# Substitutions in a nanobody against a TraR/DksA family regulator

The target is a TraR/DksA family transcriptional regulator from Hydrogenimonas.

Target sequence: MAEMDLEYYKKRLLEEKERILKSMEAISDEMAVISAEDEIDDIEDMAELKIDNDRDKEVLRILVQQLKDVNDALRKIETGQYGIDEKTGEPIPEERLRANPAARSAVA

Starting nanobody, numbered sequentially like the target: EVQLVESGGGLVQAGESLRLSCAASGSSFPIDIAGWYRQPPGKQREGVAAIYSPTLTMYAESVKGRFAISKANAKNTVYLQMNSLRPEDTAVYYCKVDIGGRDYWGQGTQVTVSS

The predicted pose of the binder on its target:
Amino acid sequence: MAEMDLEYYKKRLLEEKERILKSMEAISDEMAVISAEDEIDDIEDMAELKIDNDRDKEVLRILVQQLKDVNDALRKIETGQYGIDEKTGEPIPEERLRANPAARSAVA
Amino acid sequence: EVQLVESGGGLVQAGESLRLSCAASGSSFPIDIAGWYRQPPGKQREGVAAIYSPTLTMYAESVKGRFAISKANAKNTVYLQMNSLRPEDTAVYYCKVDIGGRDYWGQGTQVTVSS
Repeated sequence: MAEMDLEYYKKRLLEEKERILKSMEAISDEMAVISAEDEIDDIEDMAELKIDNDRDKEVLRILVQQLKDVNDALRKIETGQYGIDEKTGEPIPEERLRANPAARSAVA
Repeated sequence: EVQLVESGGGLVQAGESLRLSCAASGSSFPIDIAGWYRQPPGKQREGVAAIYSPTLTMYAESVKGRFAISKANAKNTVYLQMNSLRPEDTAVYYCKVDIGGRDYWGQGTQVTVSS
């Protein structure tokens, strides 16, 4: 941990955070456009909108979880706990952290 | 240990405003993500507003243009400004905050809007 380049991982986590937020913004803009247009007068169109909204809600849920994982990793860098499996206390292999800087556990 | 204190609820007349607050204590880390949810009488809890960054907020369609979510990092507090209140806004309001990747729920505050 003391030998690990924490600034490298912090930079990667901040870049991933930006990507996640941009993806969330794109979903929000799409929902706003659908909501702003008065094309939902037909029952069939209402059903299709409902399906699309449910898919967008599931994608948003996934993005929020990814954002939480990134925020957790950034907090651990600040507290000196980055790269440690919270359950076992064992170091997370750096190969795993290089593949996924937000990894929480030592095992895949 | 993180504690959330919700405040600002009460009984108001239709057309009036309320400002809900949700203050976090017991952590040196800021609120990262926050949201407000509400449970109307006899109904399931529903999302009202969320803030994911200083520039990314989302609102339920029923409150868009009337409610505003904001965050004051210096006070580690999340707000919900509720304007032009209607009787259908009557509910128990809950804050939900994410601090360092962990979620915390408030205990809820009652908002009652009479006509």

Every structure and binding effect described here is computed, not measured.

## Trial 1: D32E, L56I, D103Q

The binder's D32 (CDR1) rests against target N71, L56 (CDR2) against target M24 and E25, and D103 (CDR3) forms a salt bridge with target K68. Would D32E, L56I and D103Q be expected to raise or lower binding?

Lower it sharply, most likely, so the starting design remains the incumbent. E32 and I56 keep the old contacts, and I56 adds target L21, but neutral Q103 only grazes target D42 and K68. The lost charge pair is a plausible cause, though it is not tested alone.

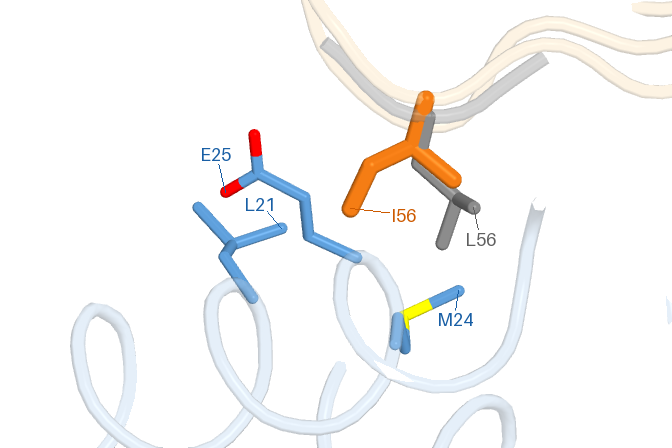
L56I beside target L21, M24 and E25, with the old binder overlaid on the new pose and the old side chain gray, the new one orange and target residues blue. These views use one predicted model apiece and draw its polar contacts as dashes; some don't hold up in repeat predictions, and the text doesn't count them.

## Trial 2: T57S, G101Y

The binder's T57 (CDR2) has no lasting hold on the target, while G101 (CDR3) just brushes target K68, N71, D72 and R104. How do T57S and G101Y affect the predicted favourability of binding?

It goes up, and this becomes the incumbent. S57 stays out of contact, but Y101 hydrogen-bonds to target Q65, D69 and R104 and lies against K68, D69, D72 and R104. As the binder resettles, its I33 meets target K68, its M58 meets target M24, and its R102 leaves the like-charged target R75, while its D32 slips off target N71. The tyrosine probably drives the gain by filling a polar patch that glycine leaves empty, though a contribution from T57S cannot be excluded.

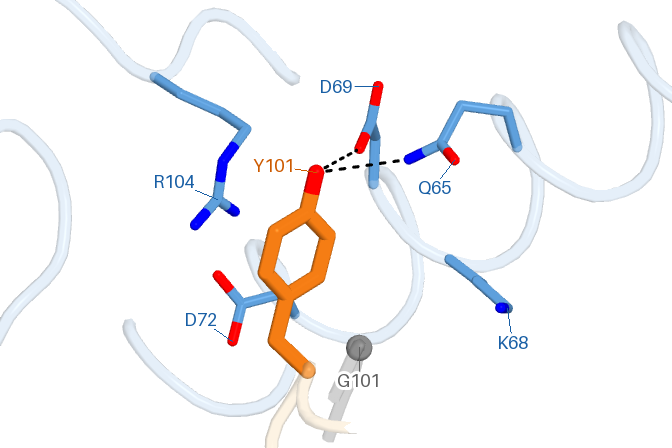
G101Y among target Q65, K68, D69, D72 and R104.

## Trial 3: Y52F, M58L, D103S

In CDR2, the binder's Y52 touches target M24 and V64, and M58 lies across target M24, S28 and L60. Its D103 pairs with target K68. What's the likely effect of Y52F, M58L and D103S?

A predicted loss in binding, so the incumbent stays. The nanobody docks differently: F52 meets target I43, A47, L60 and V64, L58 makes only glancing contacts, and S103 has no stable partner. Even conservative hydrophobic substitutions may fail to hold the original orientation once the salt bridge is gone.

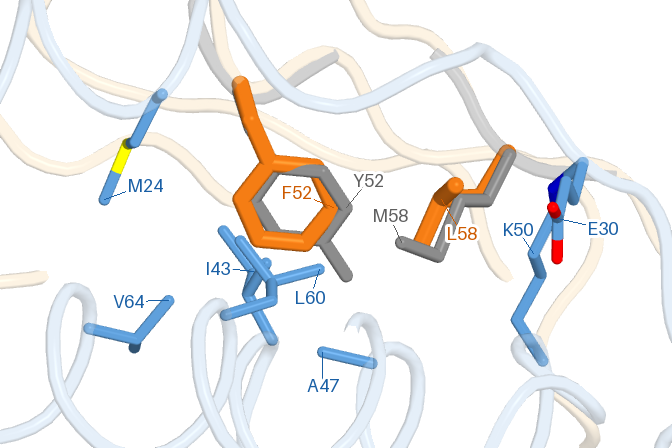
Y52F and M58L with target M24, I43, A47, K50, L60 and V64, the old binder overlaid on the new pose.

## Trial 4: Y52R, D98G

The binder's Y52 sits on target M24 and V64, and its D98 (CDR3) lies against target K68. Are Y52R and D98G predicted to raise, lower or preserve binding?

They lower it greatly and are dropped. The complex cannot be modelled reliably, so the new contacts are unknown. Arginine would bring a charge to a hydrophobic patch, while glycine would remove an acid beside a lysine.

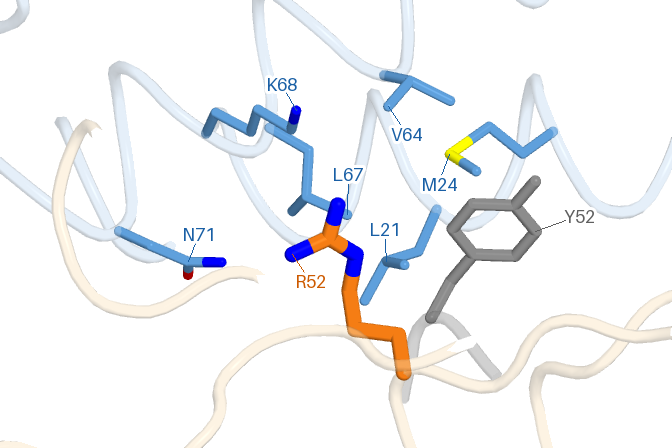
Y52R overlaid on the earlier pose, near target L21, M24, V64, L67, K68 and N71.

## Trial 5: F29G, Y101H

The binder's F29 (CDR1) leans on target R75, and its Y101 hydrogen-bonds to target Q65, D69 and R104. Relative to the incumbent, would F29G and Y101H be expected to raise or lower binding?

Neither; binding would likely be about the same, and the incumbent is kept. G29 loses touch with the target, but H101 keeps those hydrogen bonds, and a shift returns binder D32 to target N71. Histidine, another polar ring, seems able to stand in for tyrosine. The ring at 29 looks dispensable here, unless the effects offset each other.

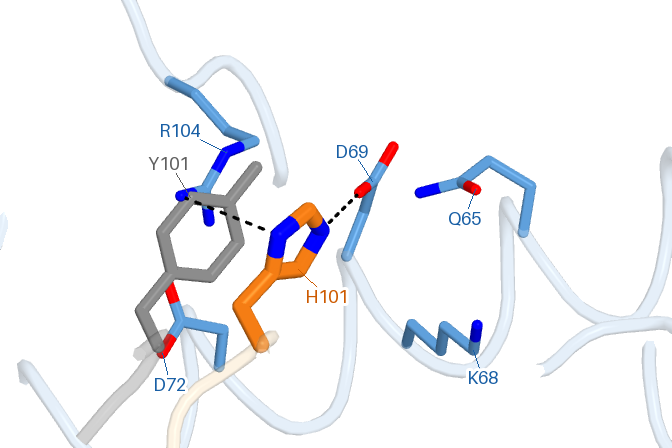
Y101H among target Q65, K68, D69, D72 and R104.

## Trial 6: F29M, D32N, D103F

The binder's F29 contacts target R75, D32 skims target N71, and D103 bridges to target K68. How is the computed favourability of binding affected by F29M, D32N and D103F?

It falls steeply, and the incumbent stands. No dependable binding arrangement emerges. Since trial 5 tolerates losing F29, suspicion falls more on the removed acids, particularly D103, whose charge phenylalanine cannot replace.

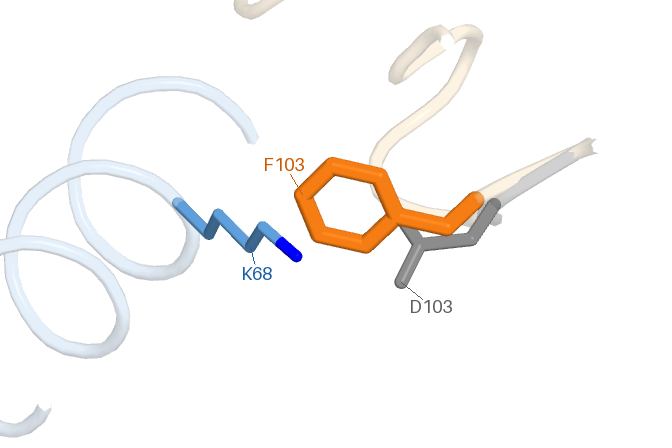
D103F overlaid on the earlier pose, beside target K68.

## Trial 7: Y52F, M58L, Y101G

The binder's Y52 and M58 together cover target M24, S28, L60 and V64, while Y101 occupies the polar patch around target D69. What's the likely effect of Y52F, M58L and Y101G?

Likely a loss in binding, so none is kept. F52 retains only target V64, L58 moves to target M31, and G101 gives up the hydrogen bonds. Binder F29 gains target E78, but binder R102 again approaches target R75, a repulsive pairing. Both CDR2 and CDR3 appear to lose grip.

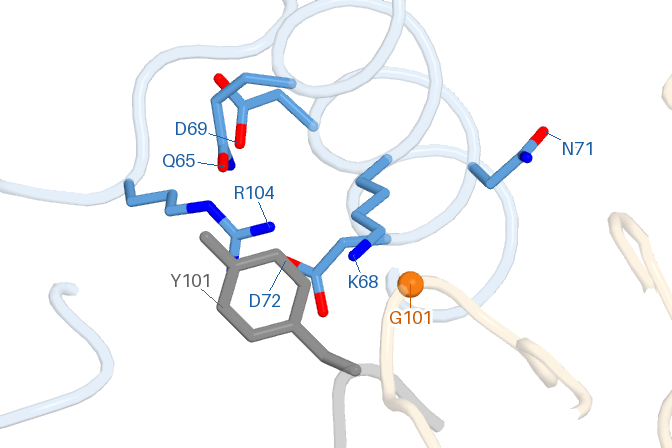
Y101G with target Q65, K68, D69, N71, D72 and R104.

## Trial 8: F29Q, G100H

The binder's F29 rests on target R75, and its G100 (CDR3) lightly touches target D72 and R75. Do F29Q and G100H raise, lower or preserve predicted binding?

They lower it by a wide margin and are discarded. The binder's placement becomes uncertain. One possibility is that histidine is too bulky for the spot where the loop passes target R75.

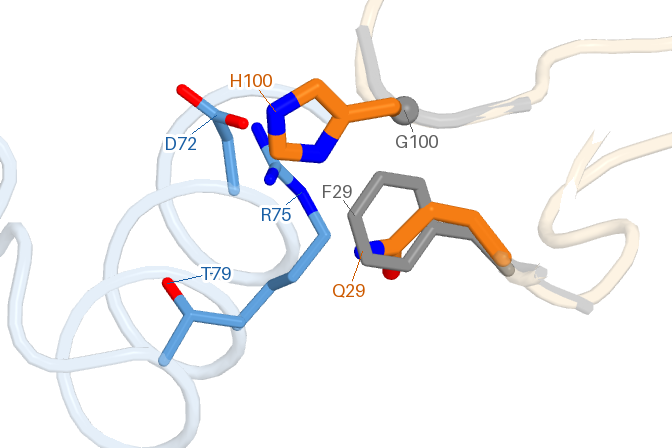
G100H and F29Q overlaid on the earlier pose, near target D72, R75 and T79.

## Trial 9: F29H, Y52L, Y101K

The binder's F29 meets target R75, Y52 meets target M24 and V64, and Y101 bonds to target Q65, D69 and R104. Would F29H, Y52L and Y101K be expected to raise or lower binding?

Lower it a great deal, most likely, leaving the incumbent in place. The modelled complex is too uncertain to read. Lysine at 101 could pair with the target's aspartates but would also face its K68 and R104, and leucine at 52 offers less surface than tyrosine.

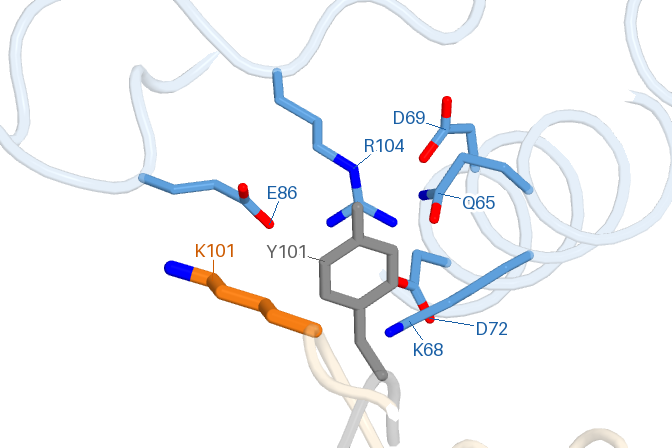
Y101K with target Q65, K68, D69, D72, E86 and R104.

## Trial 10: F29Y, A34G, G100A

The binder's F29 lies on target R75, A34 (CDR1) makes no persistent contact, and G100 grazes target D72 and R75. How do F29Y, A34G and G100A affect the predicted favourability of binding?

It goes up, and all three enter the new incumbent. Y29 keeps target R75, A100 now nestles against it too, and G34 stays out of contact. A shift brings binder D32 back onto target N71. Alanine's methyl may fill a small gap or steady the loop, but the credit cannot be divided among the substitutions.

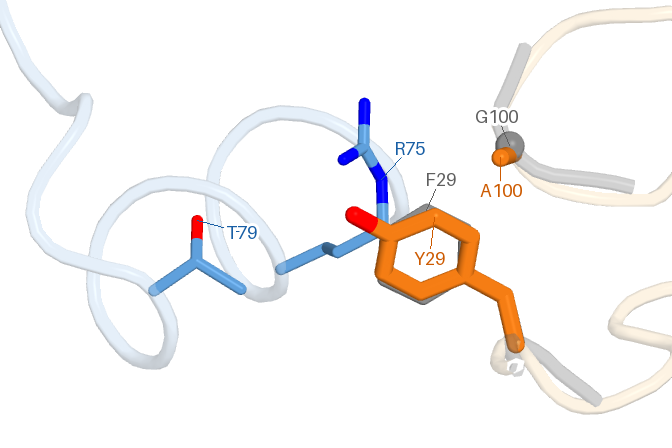
F29Y and G100A beside target R75 and T79.

## Trial 11: D98N, D103P

The binder's D98 and D103 both engage target K68, the latter through a salt bridge. What's the likely effect of D98N and D103P?

Likely a large loss in binding, so both aspartates stay. No trustworthy complex is obtained. The lysine would lose its acidic partners, and proline may also distort the base of CDR3.

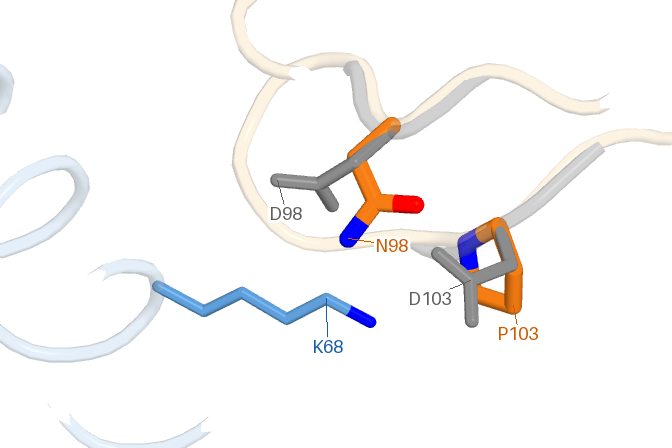
D98N and D103P overlaid on the earlier pose, beside target K68.

## Trial 12: Y29D, I33W, D103Q

The binder's Y29 touches target R75, while I33 (CDR1) and D103 both contact target K68. Are Y29D, I33W and D103Q predicted to raise, lower or preserve binding?

They lower it severely, and the incumbent holds. The model finds no convincing fit. Tryptophan may crowd target K68 just as glutamine removes its salt bridge.

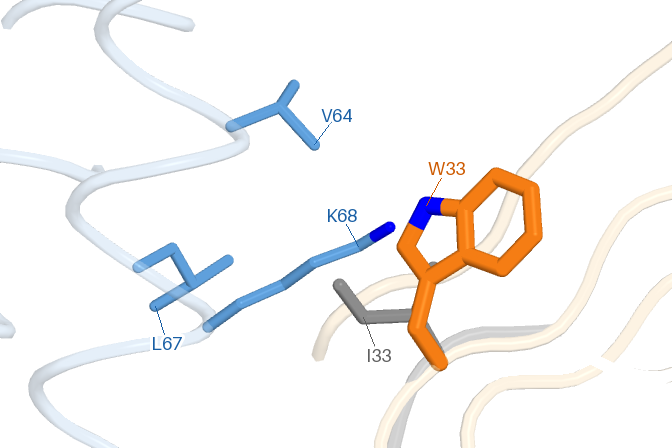
I33W overlaid on the earlier pose, near target V64, L67 and K68.

## Trial 13: D98Y, Y101L

The binder's D98 adjoins target K68, and Y101 hydrogen-bonds to target Q65, D69 and R104. Relative to the incumbent, would D98Y and Y101L be expected to raise or lower binding?

Lower it, most likely, and neither is retained. Y98 touches target K68 and hydrogen-bonds to D72, while L101 meets only target D72, bonding through its backbone. Binder D32 also drifts toward that like-charged residue. The new bonds apparently cannot replace a polar network that leucine's side chain is unable to form.

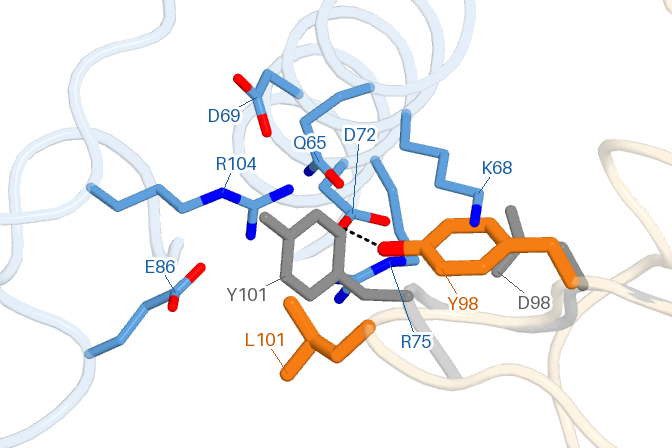
Y101L and D98Y with target Q65, K68, D69, D72, R75 and R104.

## Trial 14: Y29G, L56R

The binder's Y29 leans on target R75, and L56 fits against target L21, M24 and E25. How is the computed favourability of binding affected by Y29G and L56R?

It drops heavily, so the incumbent is unchanged. Where the binder sits is left unresolved. Glycine at 29 is tolerated in trial 5, which points toward R56: despite target E25 nearby, its charge probably suits target L21 and M24 poorly.

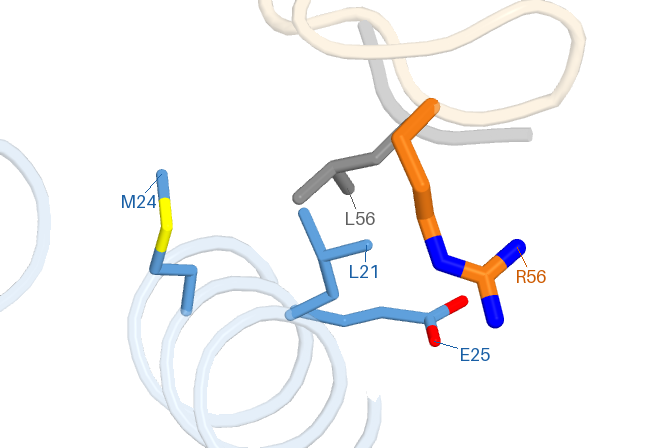
L56R overlaid on the earlier pose, near target L21, M24 and E25.

## Trial 15: S53I, M58N, D98W

The binder's S53 (CDR2) touches target L21, M58 spans target M24, S28 and L60, and D98 meets target K68. What's the likely effect of S53I, M58N and D98W?

Likely a major loss in binding, and the variant is set aside. In a different orientation, I53 meets target M24 and E25, W98 meets target N71 and R75, and N58 comes away from the target. Added bulk at 53 and 98, with a shorter, polar residue at 58, may spoil the original fit.

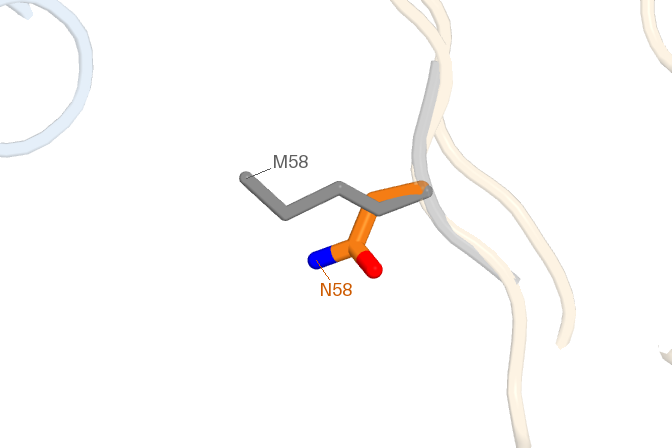
M58N with the old binder overlaid on the new pose and no target residue near enough to draw.

## Trial 16: Y29D, M58H, Y101N

The binder's Y29 contacts target R75, M58 covers target M24, S28 and L60, and Y101 bonds to target Q65, D69 and R104. Do Y29D, M58H and Y101N raise, lower or preserve predicted binding?

They lower it substantially and are not adopted. D29 gains a salt bridge with target R75, but H58 moves to target M31, and N101 keeps only target R104, without hydrogen bonds. Asparagine is polar but perhaps too short, and the new charge pair seems not to offset the losses.

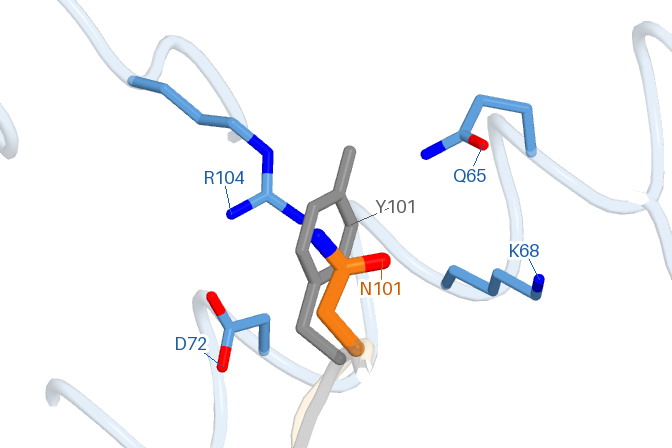
Y101N with target Q65, K68, D72 and R104, the old binder overlaid on the new pose.

## Trial 17: M58F, A100Y

The binder's M58 lies across target M24, S28 and L60, and A100 sits against target R75. Would M58F and A100Y be expected to raise or lower binding?

Lower it markedly, most likely, so the incumbent remains. The prediction settles on no reliable arrangement. A rigid ring may not follow methionine's flexible path, and tyrosine at 100, like histidine earlier, may simply be too large.

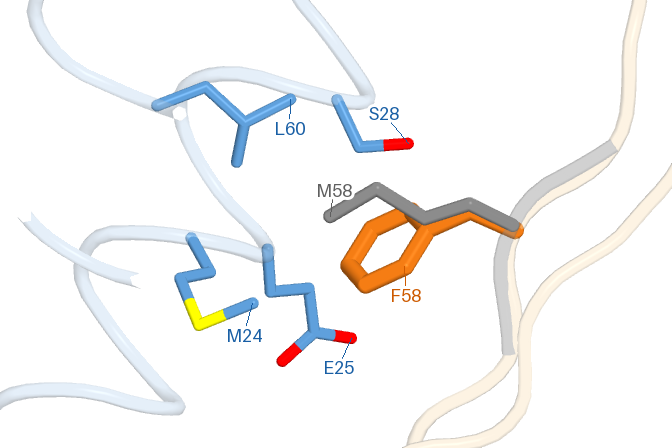
M58F overlaid on the earlier pose, near target M24, E25, S28 and L60.

## Trial 18: Y52V, M58L, Y101G

The binder's Y52 now touches target M24, V64 and L67, M58 covers target M24, S28 and L60, and Y101 fills the patch around target D69. How do Y52V, M58L and Y101G affect the predicted favourability of binding?

It goes far down, and the incumbent is retained. V52 keeps only target V64, L58 only target L60, and G101 hardly makes contact. The binder slides, with its Y29 bonding to target E78 but its S53 and L56 leaving target L21. Smaller side chains probably leave both the hydrophobic and polar patches underfilled.

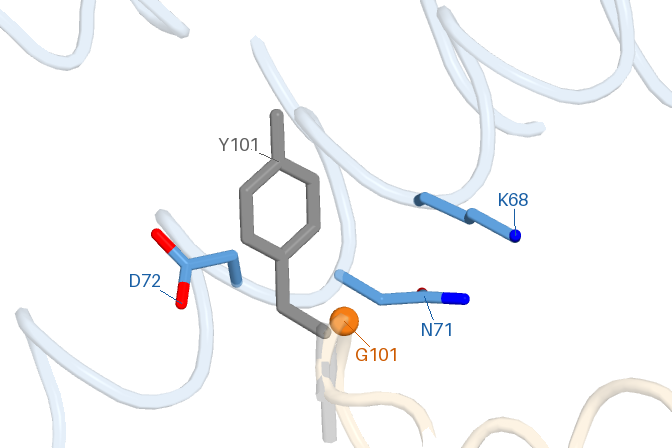
Y101G with target K68, N71 and D72, the old binder overlaid on the new pose.

## Trial 19: Y29Q, D98W, Y101W

The binder's Y29 rests on target R75, D98 on target K68, and Y101 bonds to target Q65, D69 and R104. What's the likely effect of Y29Q, D98W and Y101W?

Likely a large loss in binding, and the incumbent stays. Q29 hydrogen-bonds to target R75 and W98 to target D72, but W101 moves to target D72, R75 and K76, and binder A100 loses target R75. The tryptophans seem to displace CDR3 from its polar patch, so aromatic character alone appears insufficient.

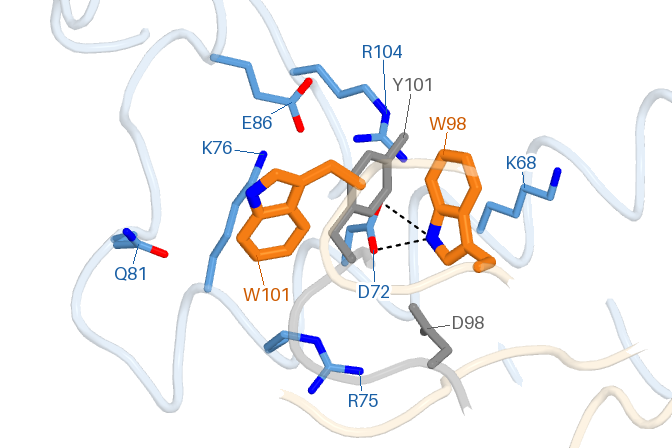
Y101W and D98W with target K68, D72, R75, K76 and R104.

## What this target wants from a binder

The best design comes from trial 10 and carries F29Y, A34G, T57S, G100A and G101Y. Its modelled interface is confident, and it is predicted to bind far better than the starting nanobody.

Final sequence: EVQLVESGGGLVQAGESLRLSCAASGSSYPIDIGGWYRQPPGKQREGVAAIYSPTLSMYAESVKGRFAISKANAKNTVYLQMNSLRPEDTAVYYCKVDIAYRDYWGQGTQVTVSS

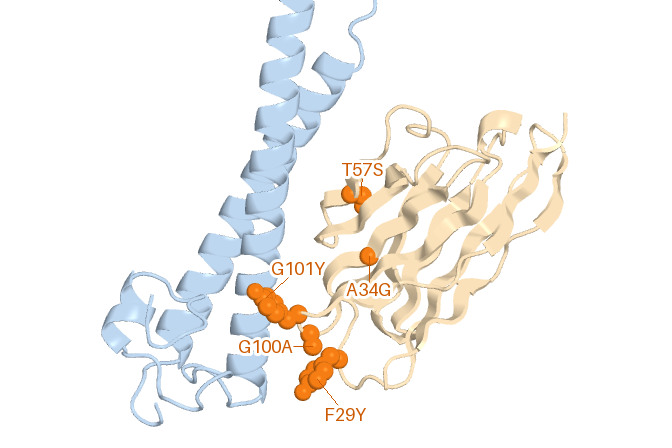
The final complex, with the target pale blue, the binder pale orange and side chains that differ from the start as orange spheres.

Every trial combines substitutions, so the preferences of single positions are inferences. In CDR3, the predictions favor a polar ring at 101, tyrosine or apparently histidine, reaching target Q65, D69 and R104. They also favor aspartates at binder 98 and 103 beside target K68, and a small residue such as alanine at 100 against target R75.

In CDR2, the predictions favor keeping Y52, S53, L56 and the flexible M58 over the largely hydrophobic helical surface of target L21, M24, L60, V64 and L67. In CDR1, D32 and I33 meet target N71 and K68, and tyrosine at 29 suits target R75, although that ring seems less essential.

The changes to avoid, on these predictions, are removing the acids near target K68, putting arginine on the hydrophobic patch, replacing M58 even with leucine, adding bulk at binder 98 or 100, and giving up the polar ring at 101. A fresh hydrogen bond or salt bridge elsewhere does not rescue the variants that lose these contacts.